Client: The target is a bacterial DUF86 domain-containing protein: MKDYKIFLRHILTEAEVLERNSVNLRYDDFINNEILCRAFIRSLEIIGEAVKNIPDNIKEKYSDVEWKKLAGMRDKLIHHYFGIDYEMIWDAINRKIPQLKIQVERMIEKES

The starting minibinder is: SLSEFLAKVDEAWDKETEFMDAVANGDLDEEEAEKEAQELAKEFVEIIEEYAEENGDGDSSDGEALTILLYIFLAFLADAIYDS

Predicted complex (target, then binder):
Amino acid sequence: MKDYKIFLRHILTEAEVLERNSVNLRYDDFINNEILCRAFIRSLEIIGEAVKNIPDNIKEKYSDVEWKKLAGMRDKLIHHYFGIDYEMIWDAINRKIPQLKIQVERMIEKES
Amino acid sequence: SLSEFLAKVDEAWDKETEFMDAVANGDLDEEEAEKEAQELAKEFVEIIEEYAEENGDGDSSDGEALTILLYIFLAFLADAIYDS
Repeated sequence: MKDYKIFLRHILTEAEVLERNSVNLRYDDFINNEILCRAFIRSLEIIGEAVKNIPDNIKEKYSDVEWKKLAGMRDKLIHHYFGIDYEMIWDAINRKIPQLKIQVERMIEKES
Repeated sequence: SLSEFLAKVDEAWDKETEFMDAVANGDLDEEEAEKEAQELAKEFVEIIEEYAEENGDGDSSDGEALTILLYIFLAFLADAIYDS
């Protein structure tokens, strides 16, 4: 990858999807909408894959971002035999993703 | 029908992931990538449209979720074409 900034844009795009579509969303409505749950899981998967493509020197420069946790998120969210960890998804969407969006916006601005 | 739909969605996402990996590895030139992305987009739109037609009158809750699925798929493919 010549320019890792495309992966920052992947992260930002998916973070925006998650934030925009979780506004005023209730937990009960979330867990009962299987299509929406699958959409949110996909956005989180894309974020996790994009993080794996961010160079280590960049991750060191922006160490306030939880890079390892984000990269491992896909494996934690989907249990092949135990189903979806709705609580972990909910926590990610409402706590981690809004922070990540702000962090990535700043990274894109500084590295432009 | 929902489980059949979600299986088709999962299959399409697997193809999308394989495609994005191929693009990242330099396995496709720009013309090949654009062609593949267009085929994947068409297939995914067809999956969404088929489900929407079979399952109703466009219930606003399902319609919103289907739009989100479609957006995620198309936005990811667009990045491959735009920055390949």

Consultant: All structures and effects on binding here are a model's predictions, presumably reasonable but not measured.

Client: What does A65P+I72Q do in the binder's third helix?

Consultant: Ala65 touches target Ile35 and Leu36, and Ile72 touches target Val17 and Ala39. The pair is expected to reduce affinity. Gln72 hydrogen-bonds to target Glu14, Ser43 and the Ala39 backbone, but burying a polar group may be costly. Pro65 keeps its contacts yet could strain the helix.

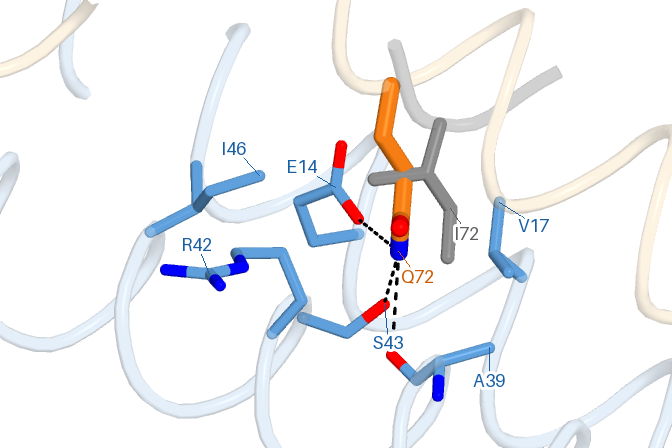
I72Q near target Glu14, Val17, Ala39 and Ser43, with the old side chain gray, the new orange and target residues blue. Each close-up shows one of several predicted models, with close polar atoms joined by dashes; some don't hold up in repeat predictions, and the text doesn't count them.

Client: And E16W+D79E?

Consultant: Glu16, in the first helix, forms a salt bridge with target Arg42; Asp79, in the third, hydrogen-bonds to target His10. This mutant is predicted to be very damaging. Trp16 finds no steady partner and Glu79 merely touches His10, so either lost polar interaction could be responsible.

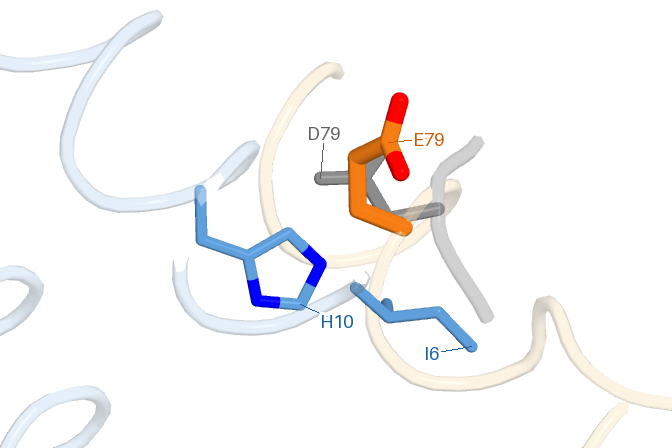
D79E beside target Ile6 and His10.

Client: What about W13T+T17Y, in the first helix?

Consultant: Trp13 lies against target Arg38 and Arg42, and Thr17 hydrogen-bonds to Arg42. Reduced affinity is expected. Tyr17 bonds to target Arg42 and Glu45, but Thr13 misses Arg38 and binder Leu69 leaves target Ile35. The lost packing may outweigh the gains.

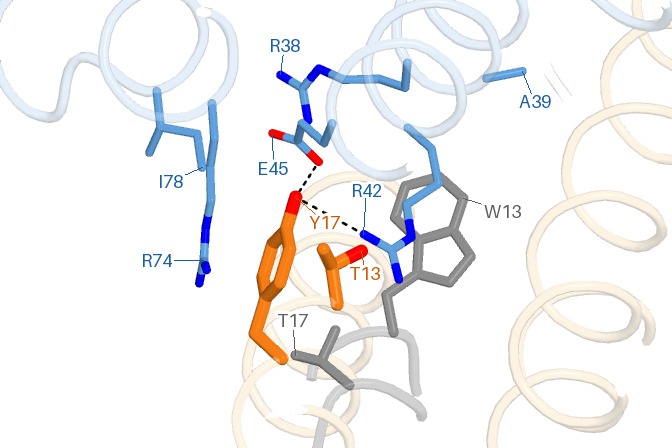
W13T+T17Y with target Arg38, Arg42, Glu45 and Arg74.

Client: How does D83I fare?

Consultant: Asp83, near the binder's C-terminus, touches target Ile6. The replacement is predicted to be tolerated, without gain, so the starting design remains the incumbent. Ile83 meets the same residue, suggesting that extra hydrophobicity adds little here.

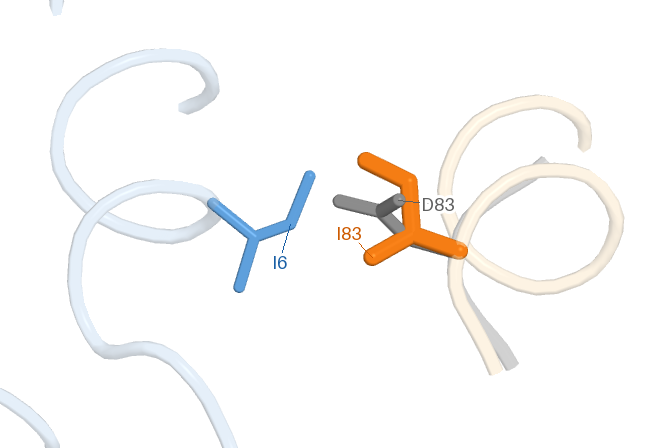
D83I next to target Ile6.

Client: And I68M?

Consultant: Ile68, in the third helix, rests against target Asn21. Affinity is expected to stay about level, and the incumbent stands. Met68 also reaches target Val17, Ala39 and Phe40; the contacts don't explain why that brings no benefit.

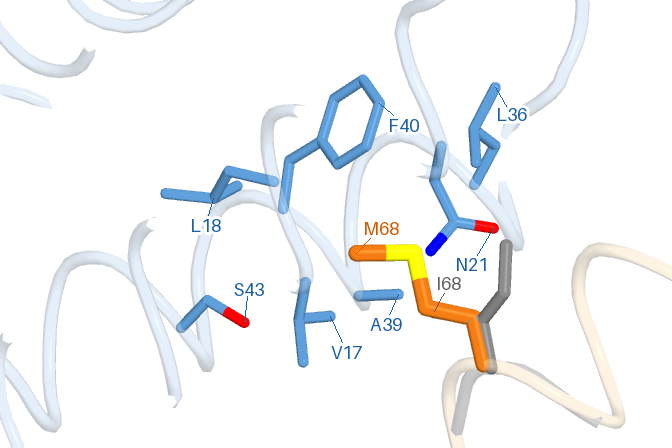
I68M among target Val17, Asn21, Ala39 and Phe40.

Client: What happens with F5D?

Consultant: Phe5, in the first helix, covers target Ile35. Aspartate is predicted to be severely damaging. No reliable bound arrangement emerges, probably because a charge suits this hydrophobic contact poorly.

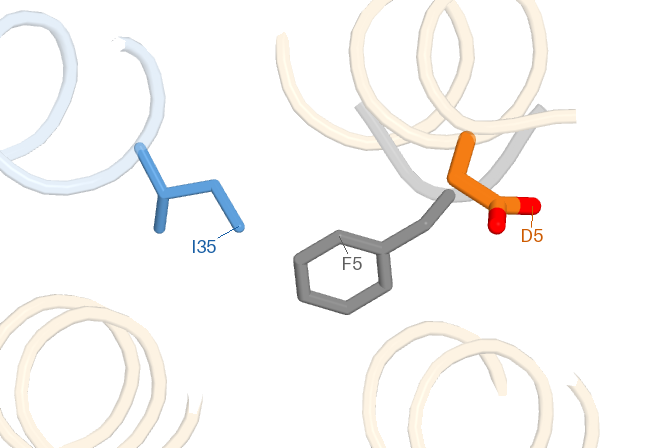
F5D beside target Ile35.

Client: And F5Q?

Consultant: This replaces the same ring against target Ile35, and is expected to reduce affinity sharply. The binder's placement is again uncertain. Since glutamine is neutral, losing the hydrophobic ring seems the shared problem.

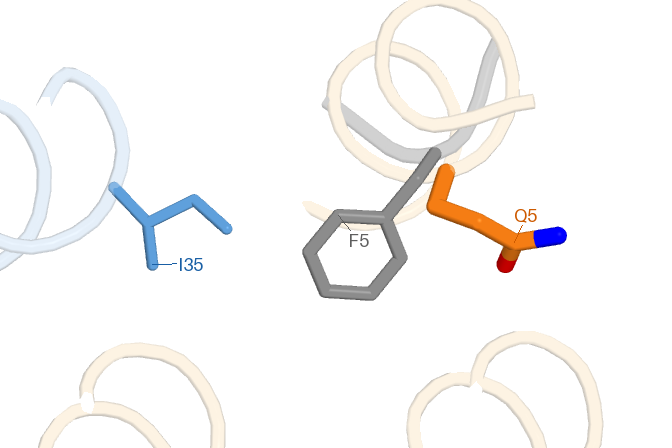
F5Q beside target Ile35.

Client: What of D62T+I72V, in the third helix?

Consultant: Asp62 has no stable target contact, while Ile72 meets target Val17 and Ala39. The pair is predicted to be advantageous and becomes the incumbent. Thr62 grazes target Ile35, and Val72 sits against Ala39 and Arg42. Binder Tyr71 gains a hydrogen bond to target Arg20, and binder Asp79 a salt bridge to target Arg9. The helix may settle better, though neither replacement can be credited alone.

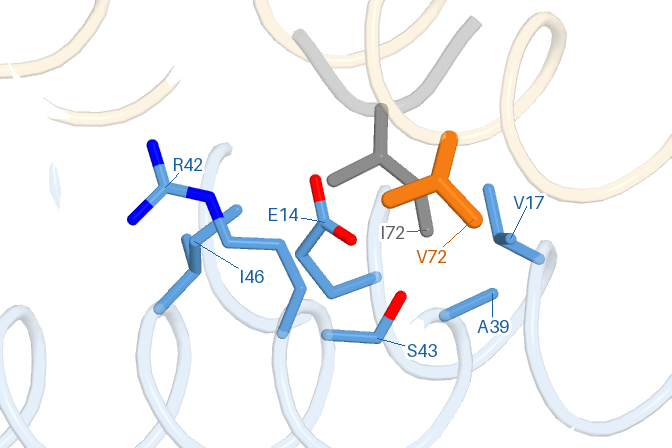
I72V with target Val17, Ala39 and Arg42.

Client: How about F76L+D79L, further along that helix?

Consultant: Phe76 contacts target His10 and Ile46; Asp79 pairs with target Arg9 and hydrogen-bonds to Thr13. A large drop in affinity is expected. Both leucines still touch the target, but Leu79 cannot make those polar interactions, and Leu76 may fill its space less well.

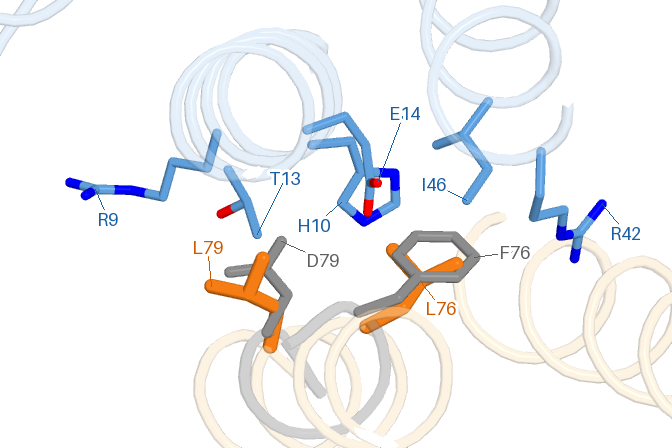
F76L+D79L near target Arg9, His10, Thr13 and Ile46.

Client: And L69Y?

Consultant: Leu69, in the third helix, nestles against target Ile35 and Ala39. Tyrosine is predicted to be highly damaging. It bonds to the Ile35 backbone, but binder Leu66 loses Ile35 and binder Asp10 loses its bridge to target Arg38. The ring is probably too bulky.

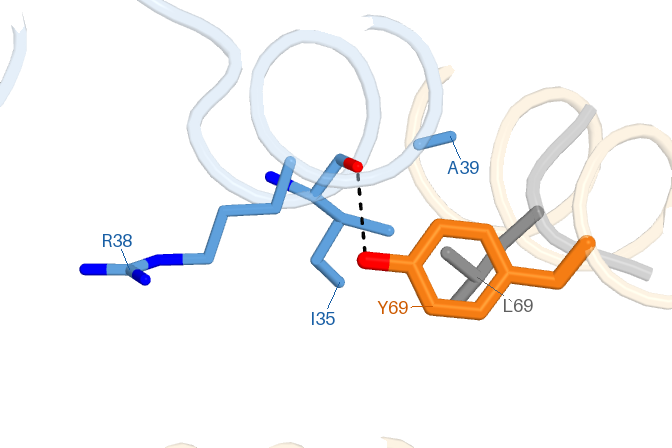
L69Y with target Ile35, Arg38 and Ala39.

Client: What does Y51R+L66W do?

Consultant: Tyr51, in the second helix, and Leu66, in the third, both touch target Ile35. This mutant is expected to reduce affinity greatly. It yields no dependable complex; added charge, added bulk or both may disrupt the cluster around Ile35.

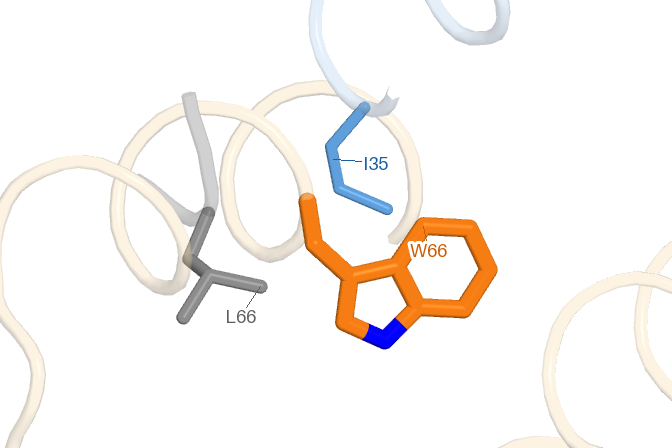
L66W next to target Ile35.

Client: And I68H?

Consultant: The incumbent's Ile68 touches target Asn21 and Leu36. Histidine is predicted to be very damaging. It hydrogen-bonds to target Asn21 and Ser43, but the binder shifts, losing bonds to target Arg42 and Arg20. A rigid polar ring apparently fits less easily than flexible methionine.

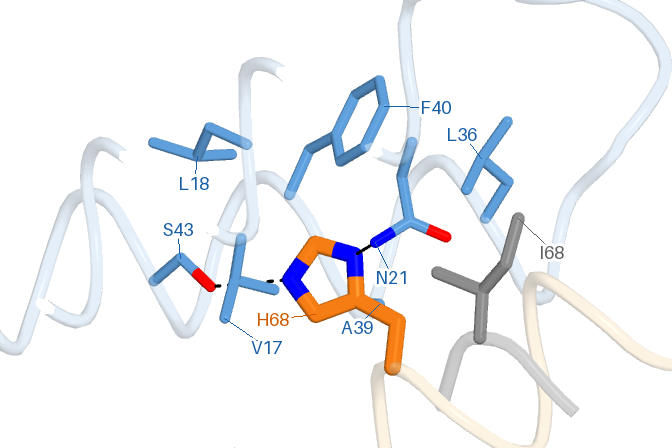
I68H among target Val17, Asn21, Leu36 and Ser43.

Client: What about Y71E?

Consultant: Tyr71, in the third helix, lies against target Val17 and hydrogen-bonds to Arg20. Glutamate is expected to enhance affinity and joins the incumbent. It keeps the Val17 contact, forms a salt bridge with Arg20 and bonds to target Asn21, likely a better match for this polar patch.

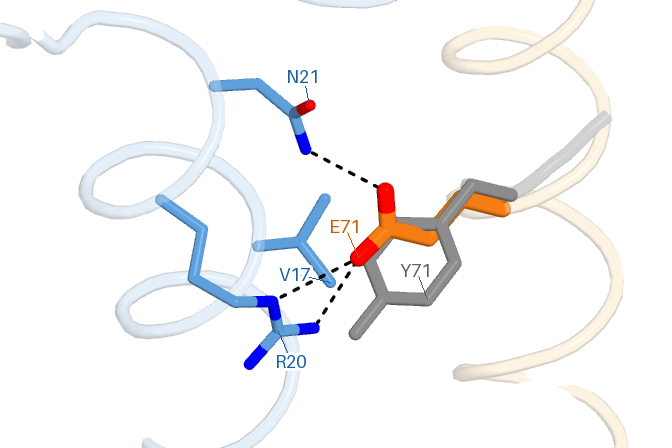
Y71E with target Val17, Arg20 and Asn21.

Client: How does L2F fare?

Consultant: Leu2, at the start of the first helix, touches target Glu34 and Ile35. The prediction is for much weaker affinity. Phe2 keeps both contacts, but binder Tyr51 loses Ile35 and binder Asp10 loses target Arg38, suggesting that the ring displaces its neighbors.

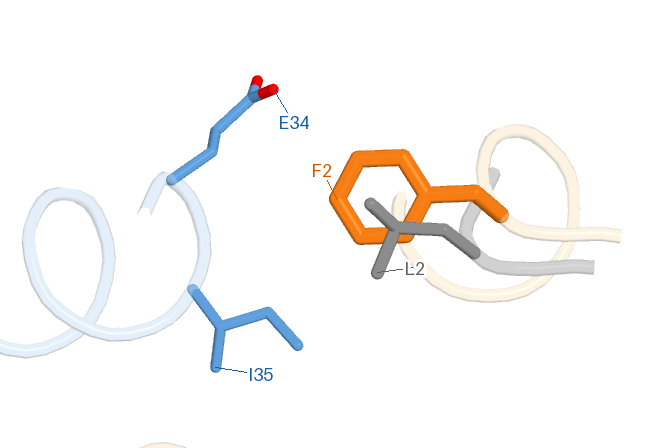
L2F beside target Glu34 and Ile35.

Client: And W13N?

Consultant: Trp13 leans on target Arg38 and Arg42, with a backbone hydrogen bond to the latter. Asparagine is predicted to be advantageous and is carried forward. It keeps that bond and adds another to Arg42, which may explain the gain. The earlier threonine, in a double mutant, only touched this arginine.

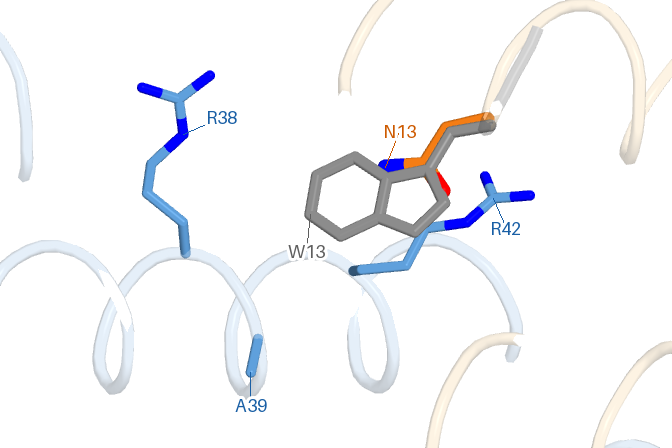
W13N with target Arg38, Ala39 and Arg42.

Client: What happens with F76P?

Consultant: Phe76 spans target His10 and Ile46. Proline is expected to reduce affinity. It retains only Ile46, and binder Glu71 loses its bond to target Asn21. Lost ring packing and a distorted helix are both plausible causes.

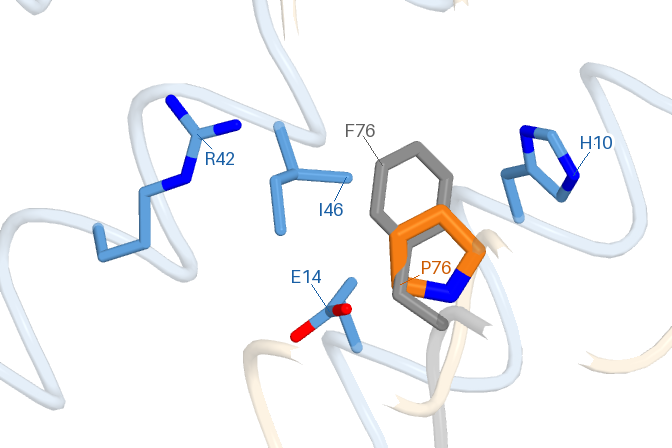
F76P near target His10 and Ile46.

Client: Which design comes out best overall?

Consultant: The one carrying W13N+D62T+Y71E+I72V, predicted to bind far better than the start: SLSEFLAKVDEANDKETEFMDAVANGDLDEEEAEKEAQELAKEFVEIIEEYAEENGDGDSSTGEALTILLEVFLAFLADAIYDS

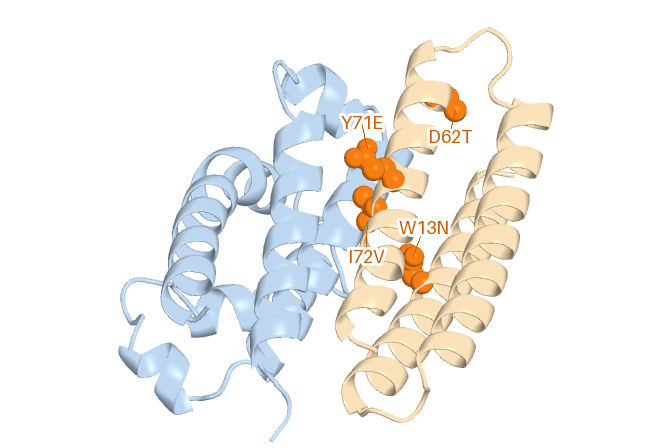
The final complex, with the target pale blue, the binder pale orange and side chains that differ from the start as orange spheres.

Client: So what does this target want from a binder?

Consultant: The predictions favor a snug hydrophobic cluster around target Ile35, built from binder Leu2, Phe5, Tyr51, Ala65, Leu66 and Leu69. They favor polar partners for the target's arginines: Asp10 for Arg38, Glu71 for Arg20, and Asn13, Glu16 and Thr17 for Arg42. Along the binder's third helix, they favor a nonpolar chain at 68 and phenylalanine at 76. Valine at 72 and aspartate at 79 also look suitable, though that evidence comes from double mutants.

They argue against polar residues at binder position 5, aromatic rings at 2 and 69, histidine at 68 and proline within the third helix. A new hydrogen bond appears worthwhile only when the surrounding packing and salt bridges largely survive.